Mutating an antibody against a PqqD family protein

The target is a PqqD family protein from Balneolaceae, possibly a single domain of it: MLTNIDKKMTPDTIIKRTEKVLASSIGDELVMFDAEAGKYYGLNPVASNIWSLLDEPKSINELCDHLMNKFEITRENCIKEVIEFIPRLESKGLLEVVKNQE

The starting antibody Fv, numbered sequentially along each chain: VH: QVQLVESGGGVVQPGRSLRLSCAASGFTFSTYLMHWVRQAPGKGLEWVAVMRSDGNLKDYVDSVKGRFTISRDNSKNTLYLQMNRLRAEDTAVYYCARVLLDVDKYFWEIDLGGIRVWGQGTTVTVSS VL: DIQMTQSPSSLSASVGDRVTITCRASQGYPNGYGWYQQKPGKAPKRLIYAATNLESGVPSRFSGSGSGTEFTLTISSVQPEDFVTYYCLQPDIFSWTFGGGTKVEIK

Co-folded model of the target and the binder:
Amino acid sequence: MLTNIDKKMTPDTIIKRTEKVLASSIGDELVMFDAEAGKYYGLNPVASNIWSLLDEPKSINELCDHLMNKFEITRENCIKEVIEFIPRLESKGLLEVVKNQE
Amino acid sequence: QVQLVESGGGVVQPGRSLRLSCAASGFTFSTYLMHWVRQAPGKGLEWVAVMRSDGNLKDYVDSVKGRFTISRDNSKNTLYLQMNRLRAEDTAVYYCARVLLDVDKYFWEIDLGGIRVWGQGTTVTVSS
Amino acid sequence: DIQMTQSPSSLSASVGDRVTITCRASQGYPNGYGWYQQKPGKAPKRLIYAATNLESGVPSRFSGSGSGTEFTLTISSVQPEDFVTYYCLQPDIFSWTFGGGTKVEIK
Repeated sequence: MLTNIDKKMTPDTIIKRTEKVLASSIGDELVMFDAEAGKYYGLNPVASNIWSLLDEPKSINELCDHLMNKFEITRENCIKEVIEFIPRLESKGLLEVVKNQE
Repeated sequence: QVQLVESGGGVVQPGRSLRLSCAASGFTFSTYLMHWVRQAPGKGLEWVAVMRSDGNLKDYVDSVKGRFTISRDNSKNTLYLQMNRLRAEDTAVYYCARVLLDVDKYFWEIDLGGIRVWGQGTTVTVSS
Repeated sequence: DIQMTQSPSSLSASVGDRVTITCRASQGYPNGYGWYQQKPGKAPKRLIYAATNLESGVPSRFSGSGSGTEFTLTISSVQPEDFVTYYCLQPDIFSWTFGGGTKVEIK
């Protein structure tokens, strides 16, 4: 039932990206190659912006600060979208939640 | 157990039409991006066309644009290539091939390990 | 469009020789080249995918290397069954570009 402590994300949660992939831009979208996995990924514009912002680890709030400057979205909805997005790439080994967060 | 079997080749005169089929088995056809590739006698491999699993994307090599149409019927696990206004330079063995394409809300994924499967080919000869 | 230059177009070798085949692309995504072997009258068979990954069942004498716009296939000690034709493939997102092929002939 309710145990959300493992994967609970808050706006202060820090996210970082893997360094294992090679990326190239095609328009406003990124194409990434994971040589170890033998896979290509193509990110939509929102996901591409999040990826680019994670050149250094950032909190979800920090990501949304940048995203709200570029997209017409409220902070509440931005946080919701980012929290939905992160696990999808985490499951591919491309992003991770930095442990021991407040 | 994974198979791709091409058919529909033959000998035809320039200006005529042929329709090639590629029957797929042993995998979930509807999730795969499909390609046609050809090889003229004594020549190298040439990519011809691609079709995405949902039918939204088609693309062709310039030399066949406007003459060839790729299509698929996911209920029959079959890929097609309609070839109109055939020319002598279309003479080749035609192969089909697959690529796994996985589409998510935020990204798409292509597994390069999944593009190893080719059919045995079907021969098209265009001569007068 | 991507232009692919595969070199050499043919080469002669003796059994046991080291053979190297190169492909160069006019522009590069961070893409994984594939290497294919084709025996006369047969469909192409993949040897290497994603630049360096050896296909299951392919002998360890085959290896791939390279990144960016230049990739190589190496046969460390060519065997009698290796005197066939080899192609590189650049799998772009939705289209494919093949190299022109390299015929490896017995000296």

All structures and binding effects here were computed, not measured, so however plausible, they remain predictions.

1. The predicted consequence of VH Tyr106Asn + Phe107Asp + Leu112Asn was greatly weakened binding. In the starting design, these CDR-H3 residues covered much of the site: Tyr106 lay against the target's Glu84, Phe85 and Arg88, Phe107 against a patch including Tyr41, Leu43 and Leu89, and Leu112 against Phe33 and Tyr40. The variant could not be placed reliably, probably because small polar side chains covered those surfaces poorly.

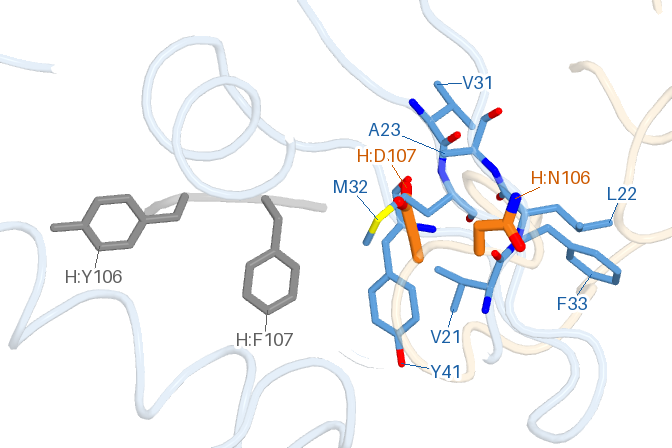
VH Tyr106Asn + Phe107Asp overlaid on the earlier pose, with old side chains gray, new ones orange and target residues, including Phe33 and Tyr41, blue. In every panel, a dashed line is a polar contact in that particular model; only those that persist from model to model count as bonds in the text.

2. The outcome of VH Asp111Ser + VL Asn31Asp was a predicted loss of binding. VH position 111 only grazed the target either way. In CDR-L1, Asn31 had hydrogen-bonded to the target's Tyr40, whereas aspartate merely brushed Phe33. That lost bond may have outweighed new packing between VL Ile93 and the same tyrosine.

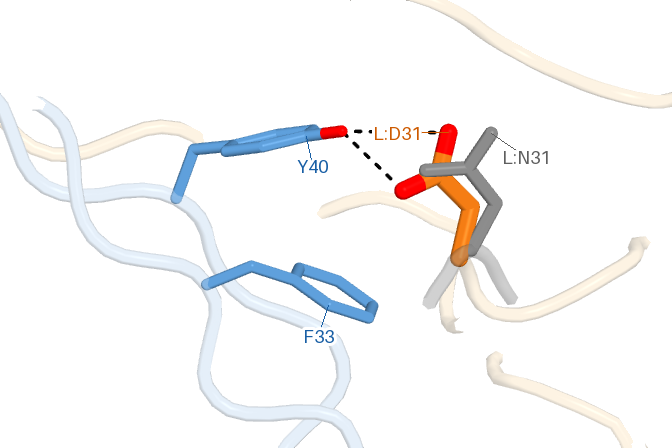
VL Asn31Asp near target Phe33 and Tyr40, with the old binder overlaid on the new pose.

3. VH Trp108Thr + Ile110Trp + VL Asn53Phe was a predicted regression from the best design so far. Threonine kept VH Trp108's backbone bond to the target's Gly42 but gave up its packing across Val31, Tyr40, Tyr41 and Gly42. The new tryptophan covered only part of that surface, and VH Leu112 let go of target Gly38. VL Phe53 reached target Glu36, apparently without making up the difference.

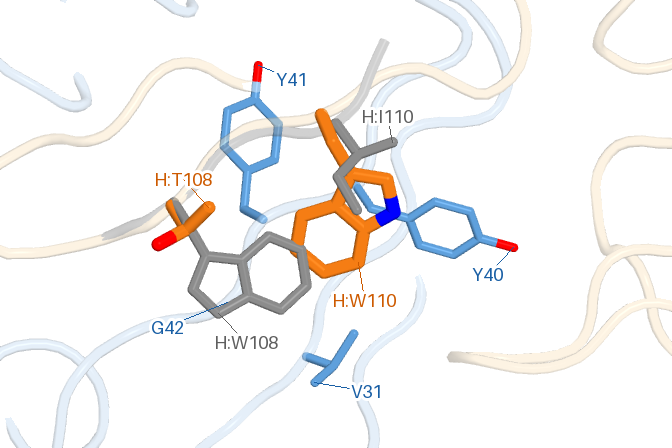
VH Trp108Thr + Ile110Trp beside target Val31, Tyr40, Tyr41 and Gly42.

4. The binder bearing VH Tyr106Thr + Leu112Ile was expected to stick far less well than the starting design, and its pose was uncertain. Tyr106 had both packed against a target helix and hydrogen-bonded to its Glu81 and Glu84. Threonine was probably too short for that job, though the leucine swap may have contributed.

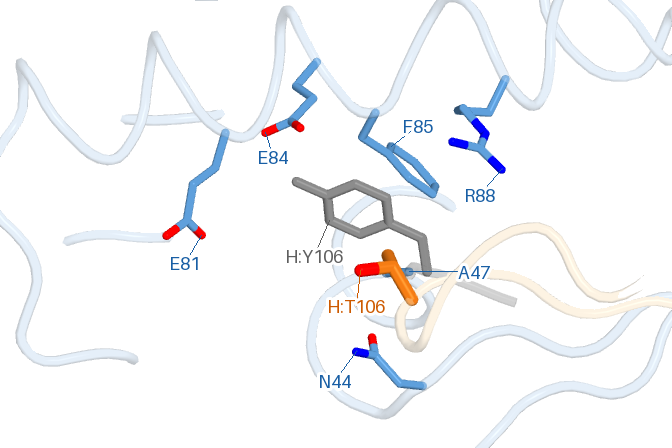
VH Tyr106Thr with target Glu81, Glu84, Phe85 and Arg88.

5. VH Phe107Tyr + Asp111Gly weakened predicted binding. Tyrosine kept most of the phenylalanine's contacts but left the target's Arg88, and VH Glu109 stopped packing against target Lys39. Glycine, like the aspartate before it, hardly met the target, but it may have made the loop more flexible.

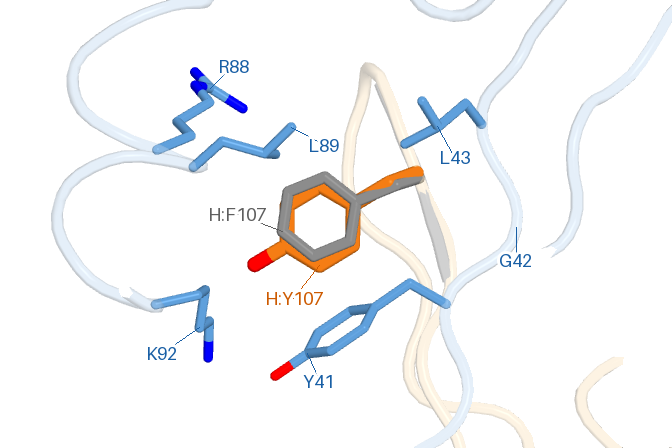
VH Phe107Tyr among target Tyr41, Leu43, Arg88, Leu89 and Lys92.

6. The outcome of VH Tyr106Gly + VL Pro30Asp + Pro91Ala was a large computed loss of binding, with no dependable pose. Glycine removed the side chain that had lain along the target's helix. VL Pro30 had rested on target Leu22, and the backbone of VL Pro91 had bonded to target Tyr40. Replacing these rigid prolines may also have loosened both VL loops.

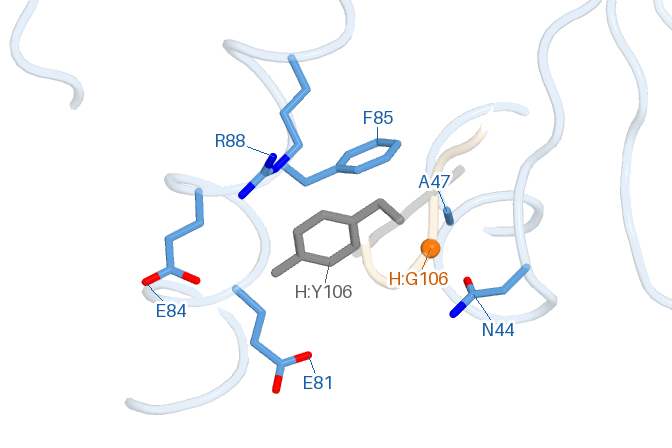
VH Tyr106Gly facing target Glu81, Glu84, Phe85 and Arg88.

7. VH Ile110Glu + Asp111Pro was modelled as a steep regression, and the complex could not be trusted. Ile110 had paired backbone to backbone with the target's strand at Tyr40. A proline next door could have distorted that pairing, and a charged glutamate may have suited the aromatic surroundings poorly.

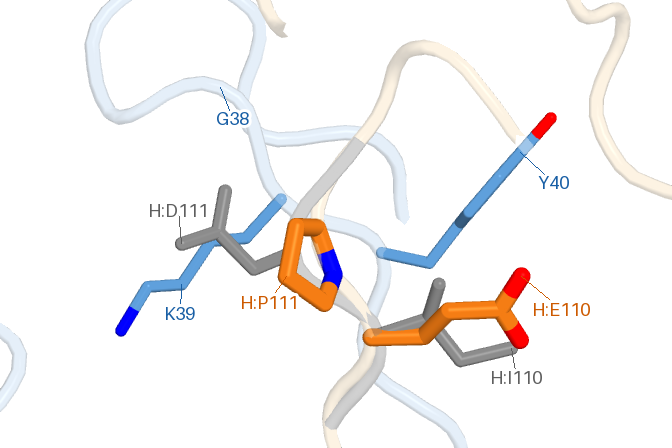
VH Ile110Glu + Asp111Pro alongside target Gly38, Lys39 and Tyr40.

8. The binder bearing VH Asp104Gly + VL Pro30Gln + Asn53Asp was predicted to hold the target far more weakly. VH Asp104 had formed a salt bridge with the target's Arg88, which glycine cannot do. VL Pro30 had packed against target Leu22, while VL Asn53 only skimmed Ala35. Without a credible new pose, the cause remained open.

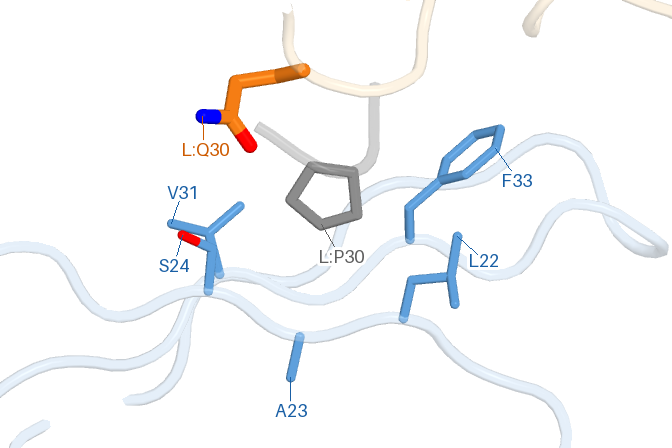
VL Pro30Gln overlaid on the earlier pose, near target Leu22, Ser24, Val31 and Phe33.

9. The computed consequence of VH Tyr106Met + VL Tyr29Leu was much weaker binding, again without a reliable placement. VL Tyr29 had made only glancing contact with the target's Ser24, so suspicion fell mainly on VH position 106. Methionine is long and hydrophobic, but has neither tyrosine's flat ring nor a hydroxyl for the target's glutamates.

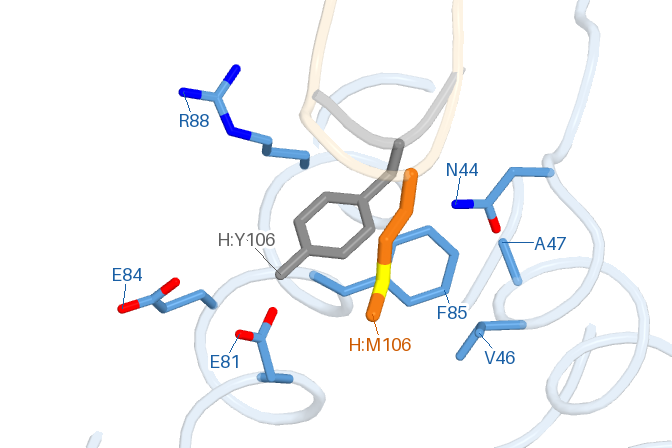
VH Tyr106Met near target Asn44, Glu81, Glu84 and Phe85.

10. The outcome of VH Phe107Tyr + Ile110Leu + VL Asp92Thr was a predicted gain in binding, making this the best design so far and the base for what followed. VH Leu110 kept the backbone bond to the target's Tyr40 and added packing against it. VL Thr92 stayed off the target, but VL Gln90 gained a hydrogen bond to Tyr40 and VL Asn31 packed against target Phe33. VH Tyr107 made the same contacts as in trial 5, so a closer fit around Tyr40 seemed the likelier explanation.

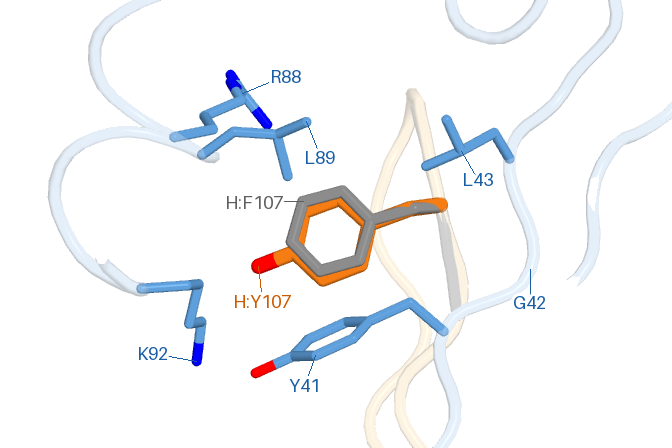
VH Phe107Tyr with target Tyr41, Leu43, Leu89 and Lys92.

11. VH Leu112Ile + VL Ile93Leu was a computed step back from the new best design. Isoleucine kept the leucine's contacts with the target's Phe33, Gly38 and Tyr40, and VL position 93 had no lasting contact either way. However, VL Gln90 lost its bond to Tyr40, perhaps through a small shift in packing.

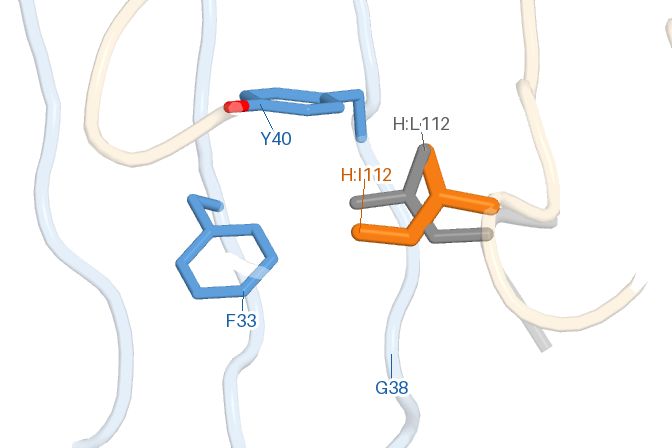
VH Leu112Ile against target Phe33, Gly38 and Tyr40.

12. The binder bearing VH Ser53Asp + Asp102Leu + VL Ile93Leu was predicted to stick better than the best design so far, and all three mutations were kept. The contacts did not explain this: VH Asp102 had only brushed the target's Lys92, and none of the new residues consistently touched the target. The recurrence of VL Ile93Leu did make VH Leu112Ile the stronger suspect in trial 11.

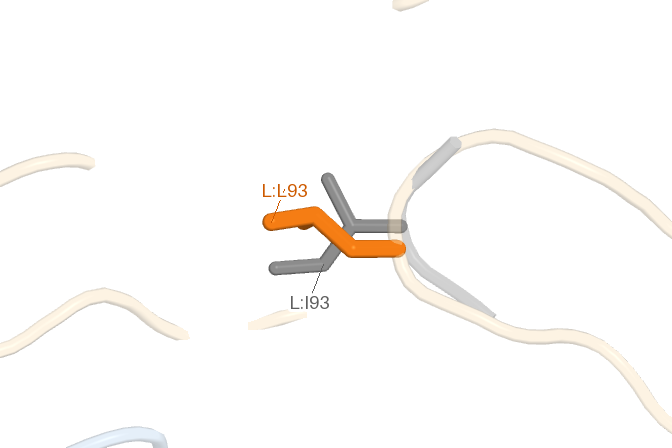
VL Ile93Leu, with no target residue near enough to draw.

13. VH Leu112Ile + VL Gly32Tyr weakened modelled binding. VH Ile112 again preserved the old contacts. VL Tyr32 packed against the target's Phe33 and Tyr40, but the glycine's backbone bond to Tyr40 disappeared, as did a bond that VH Trp108 by now made to target Glu29. The added ring may have crowded an already close fit.

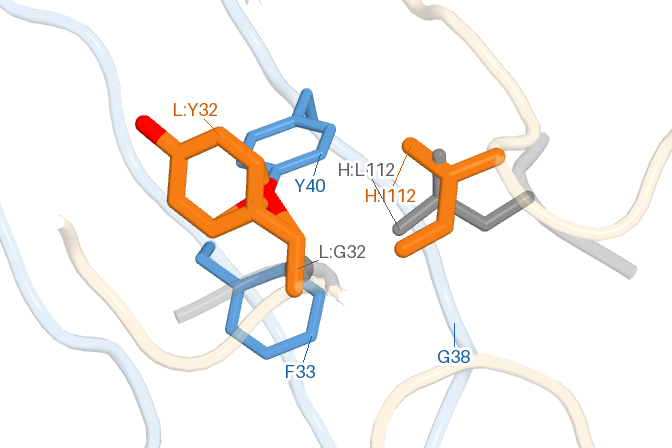
VH Leu112Ile + VL Gly32Tyr around target Phe33, Gly38 and Tyr40.

14. The outcome of VH Asp104Val + VL Tyr29Phe + Tyr49Pro was a predicted loss of binding. Valine gave up the salt bridge to the target's Arg88. In the best design so far, VL Tyr29 lay against target Ile26, Val31 and Tyr40, but phenylalanine made no stable contact. The framework proline at VL 49 lost a faint touch on target Gly38. A new bond from VL Asn53 to the target's Glu36 backbone apparently could not compensate.

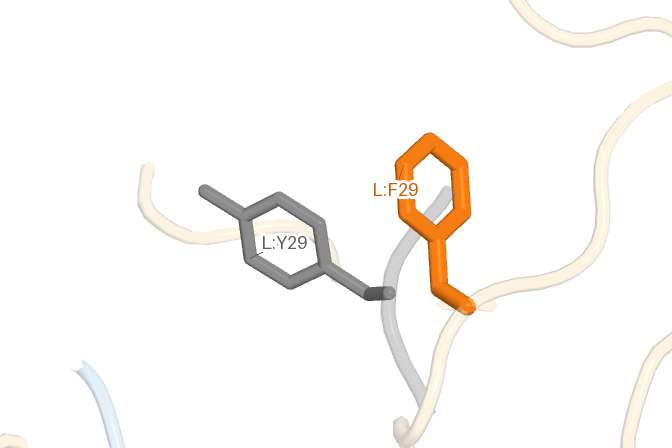
VL Tyr29Phe, with the old binder overlaid on the new pose and no target residue within drawing range.

15. VH Tyr106Leu + Leu110Val + VL Pro30Asp was predicted to fall far behind the best design so far. VH Leu106 still reached the target's Asn44 and Phe85, but not Glu81 or Glu84, and VH Lys105 lost its bond to Asn44. The shorter VH Val110 no longer packed on target Tyr40. VL Asp30 abandoned the proline's contacts with target Leu22, Phe33 and Tyr40. Losses on both sides of the site probably added up.

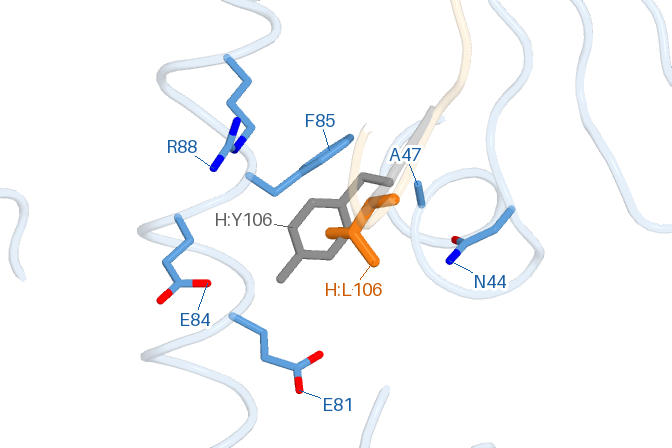
VH Tyr106Leu beside target Asn44, Glu81, Glu84 and Phe85.

16. The binder bearing VH Tyr106Phe + VL Tyr29Asn + Pro30Ser was expected to stick less well than the best design so far. Phenylalanine preserved the packing on the target's Glu84, Phe85 and Arg88 but, lacking a hydroxyl, lost the hydrogen bonds to Glu81 and Glu84. Both new VL residues came away from the target, so the hydroxyl's own worth could not be separated out.

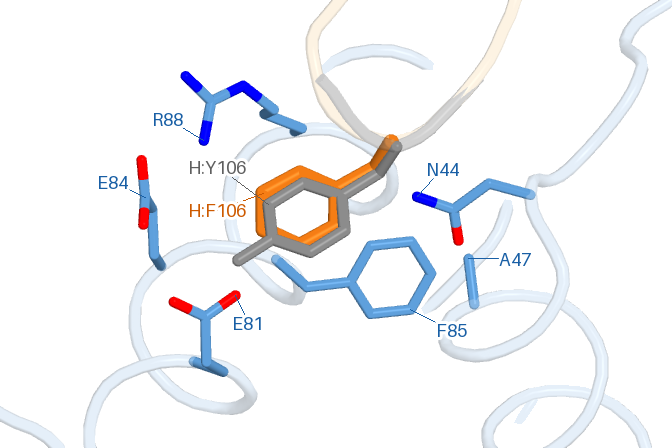
VH Tyr106Phe against target Glu81, Glu84, Phe85 and Arg88.

17. The modelled consequence of VH Tyr106Asp + Tyr107Trp + Leu112Val was weakened binding. VH Asp106 exchanged the bonds to the target's glutamates for a hydrogen bond to Asn44 and a salt bridge to Arg88, which may have softened the loss. VH Lys105 lost its salt bridge to target Glu84 and sat near the like-charged Arg88. VH Trp107 traded target Tyr41 for Phe85 and Arg88, while VH Val112 kept the leucine's contacts.

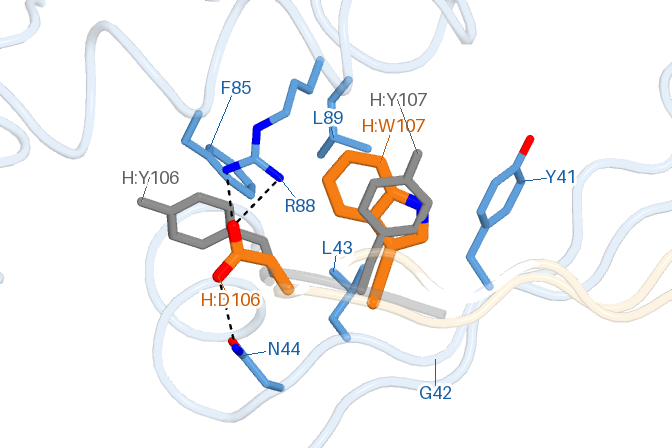
VH Tyr106Asp + Tyr107Trp among target Tyr41, Asn44, Phe85 and Arg88.

18. The outcome of VL Gly28Gln + Phe94Leu was a predicted gain in binding, and both were kept. VL Gln28 only grazed the target's Ser24 and Ile26, and VL position 94 remained out of contact. Nearby, VL Pro30 gained packing on target Ser24 and Val31, suggesting that CDR-L1 had settled more snugly.

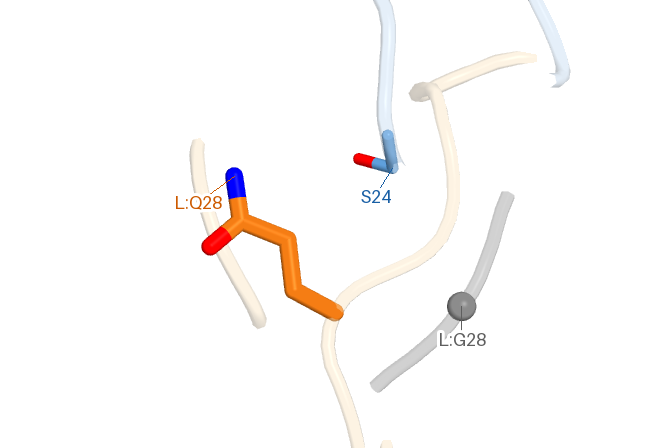
VL Gly28Gln near target Ser24, with the old binder overlaid on the new pose.

That design was the best overall, with a confidently modelled interface and far better predicted binding than the start. It carried VH Ser53Asp + Asp102Leu + Phe107Tyr + Ile110Leu and VL Gly28Gln + Asp92Thr + Ile93Leu + Phe94Leu.

Its sequence: VH: QVQLVESGGGVVQPGRSLRLSCAASGFTFSTYLMHWVRQAPGKGLEWVAVMRDDGNLKDYVDSVKGRFTISRDNSKNTLYLQMNRLRAEDTAVYYCARVLLLVDKYYWELDLGGIRVWGQGTTVTVSS VL: DIQMTQSPSSLSASVGDRVTITCRASQQYPNGYGWYQQKPGKAPKRLIYAATNLESGVPSRFSGSGSGTEFTLTISSVQPEDFVTYYCLQPTLLSWTFGGGTKVEIK

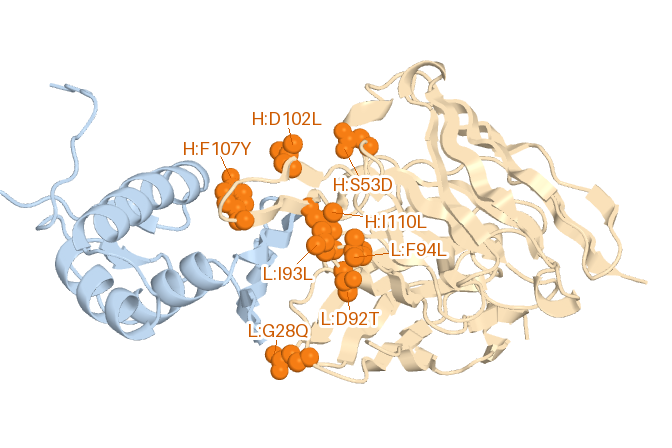
The final complex, with the target pale blue, the binder pale orange and the mutated side chains as orange spheres.

Since mutations always came in groups, lessons for single positions are inferences. The predictions favor a CDR-H3 whose backbone pairs with the target's Gly38, Tyr40, Gly42 and Asn44. They favor tyrosine at VH 106, packing on the target's helix and bonding to Glu81 and Glu84; every variant replacing it fared worse. VH 107 suits tyrosine or phenylalanine against target Tyr41, Leu43 and Leu89, VH 108 tryptophan across the strands, and VH 110 and 112 leucine beside target Tyr40. Complementary charges complete the fit: VH Asp104 with target Arg88, VH Lys105 with Glu81 and Glu84, and VH Glu109 with Lys39 and Lys92.

In VL, the predictions favor Tyr29 and Pro30 for packing around the target's Val31 and Tyr40, with a compact Gly32 and a polar Gln90 hydrogen-bonding to that tyrosine. They argue against shrinking the CDR-H3 aromatics, removing the charge at VH 104, putting proline or glycine at VH 111, using beta-branched residues at VH 112, or swapping VL Pro30 for a polar side chain.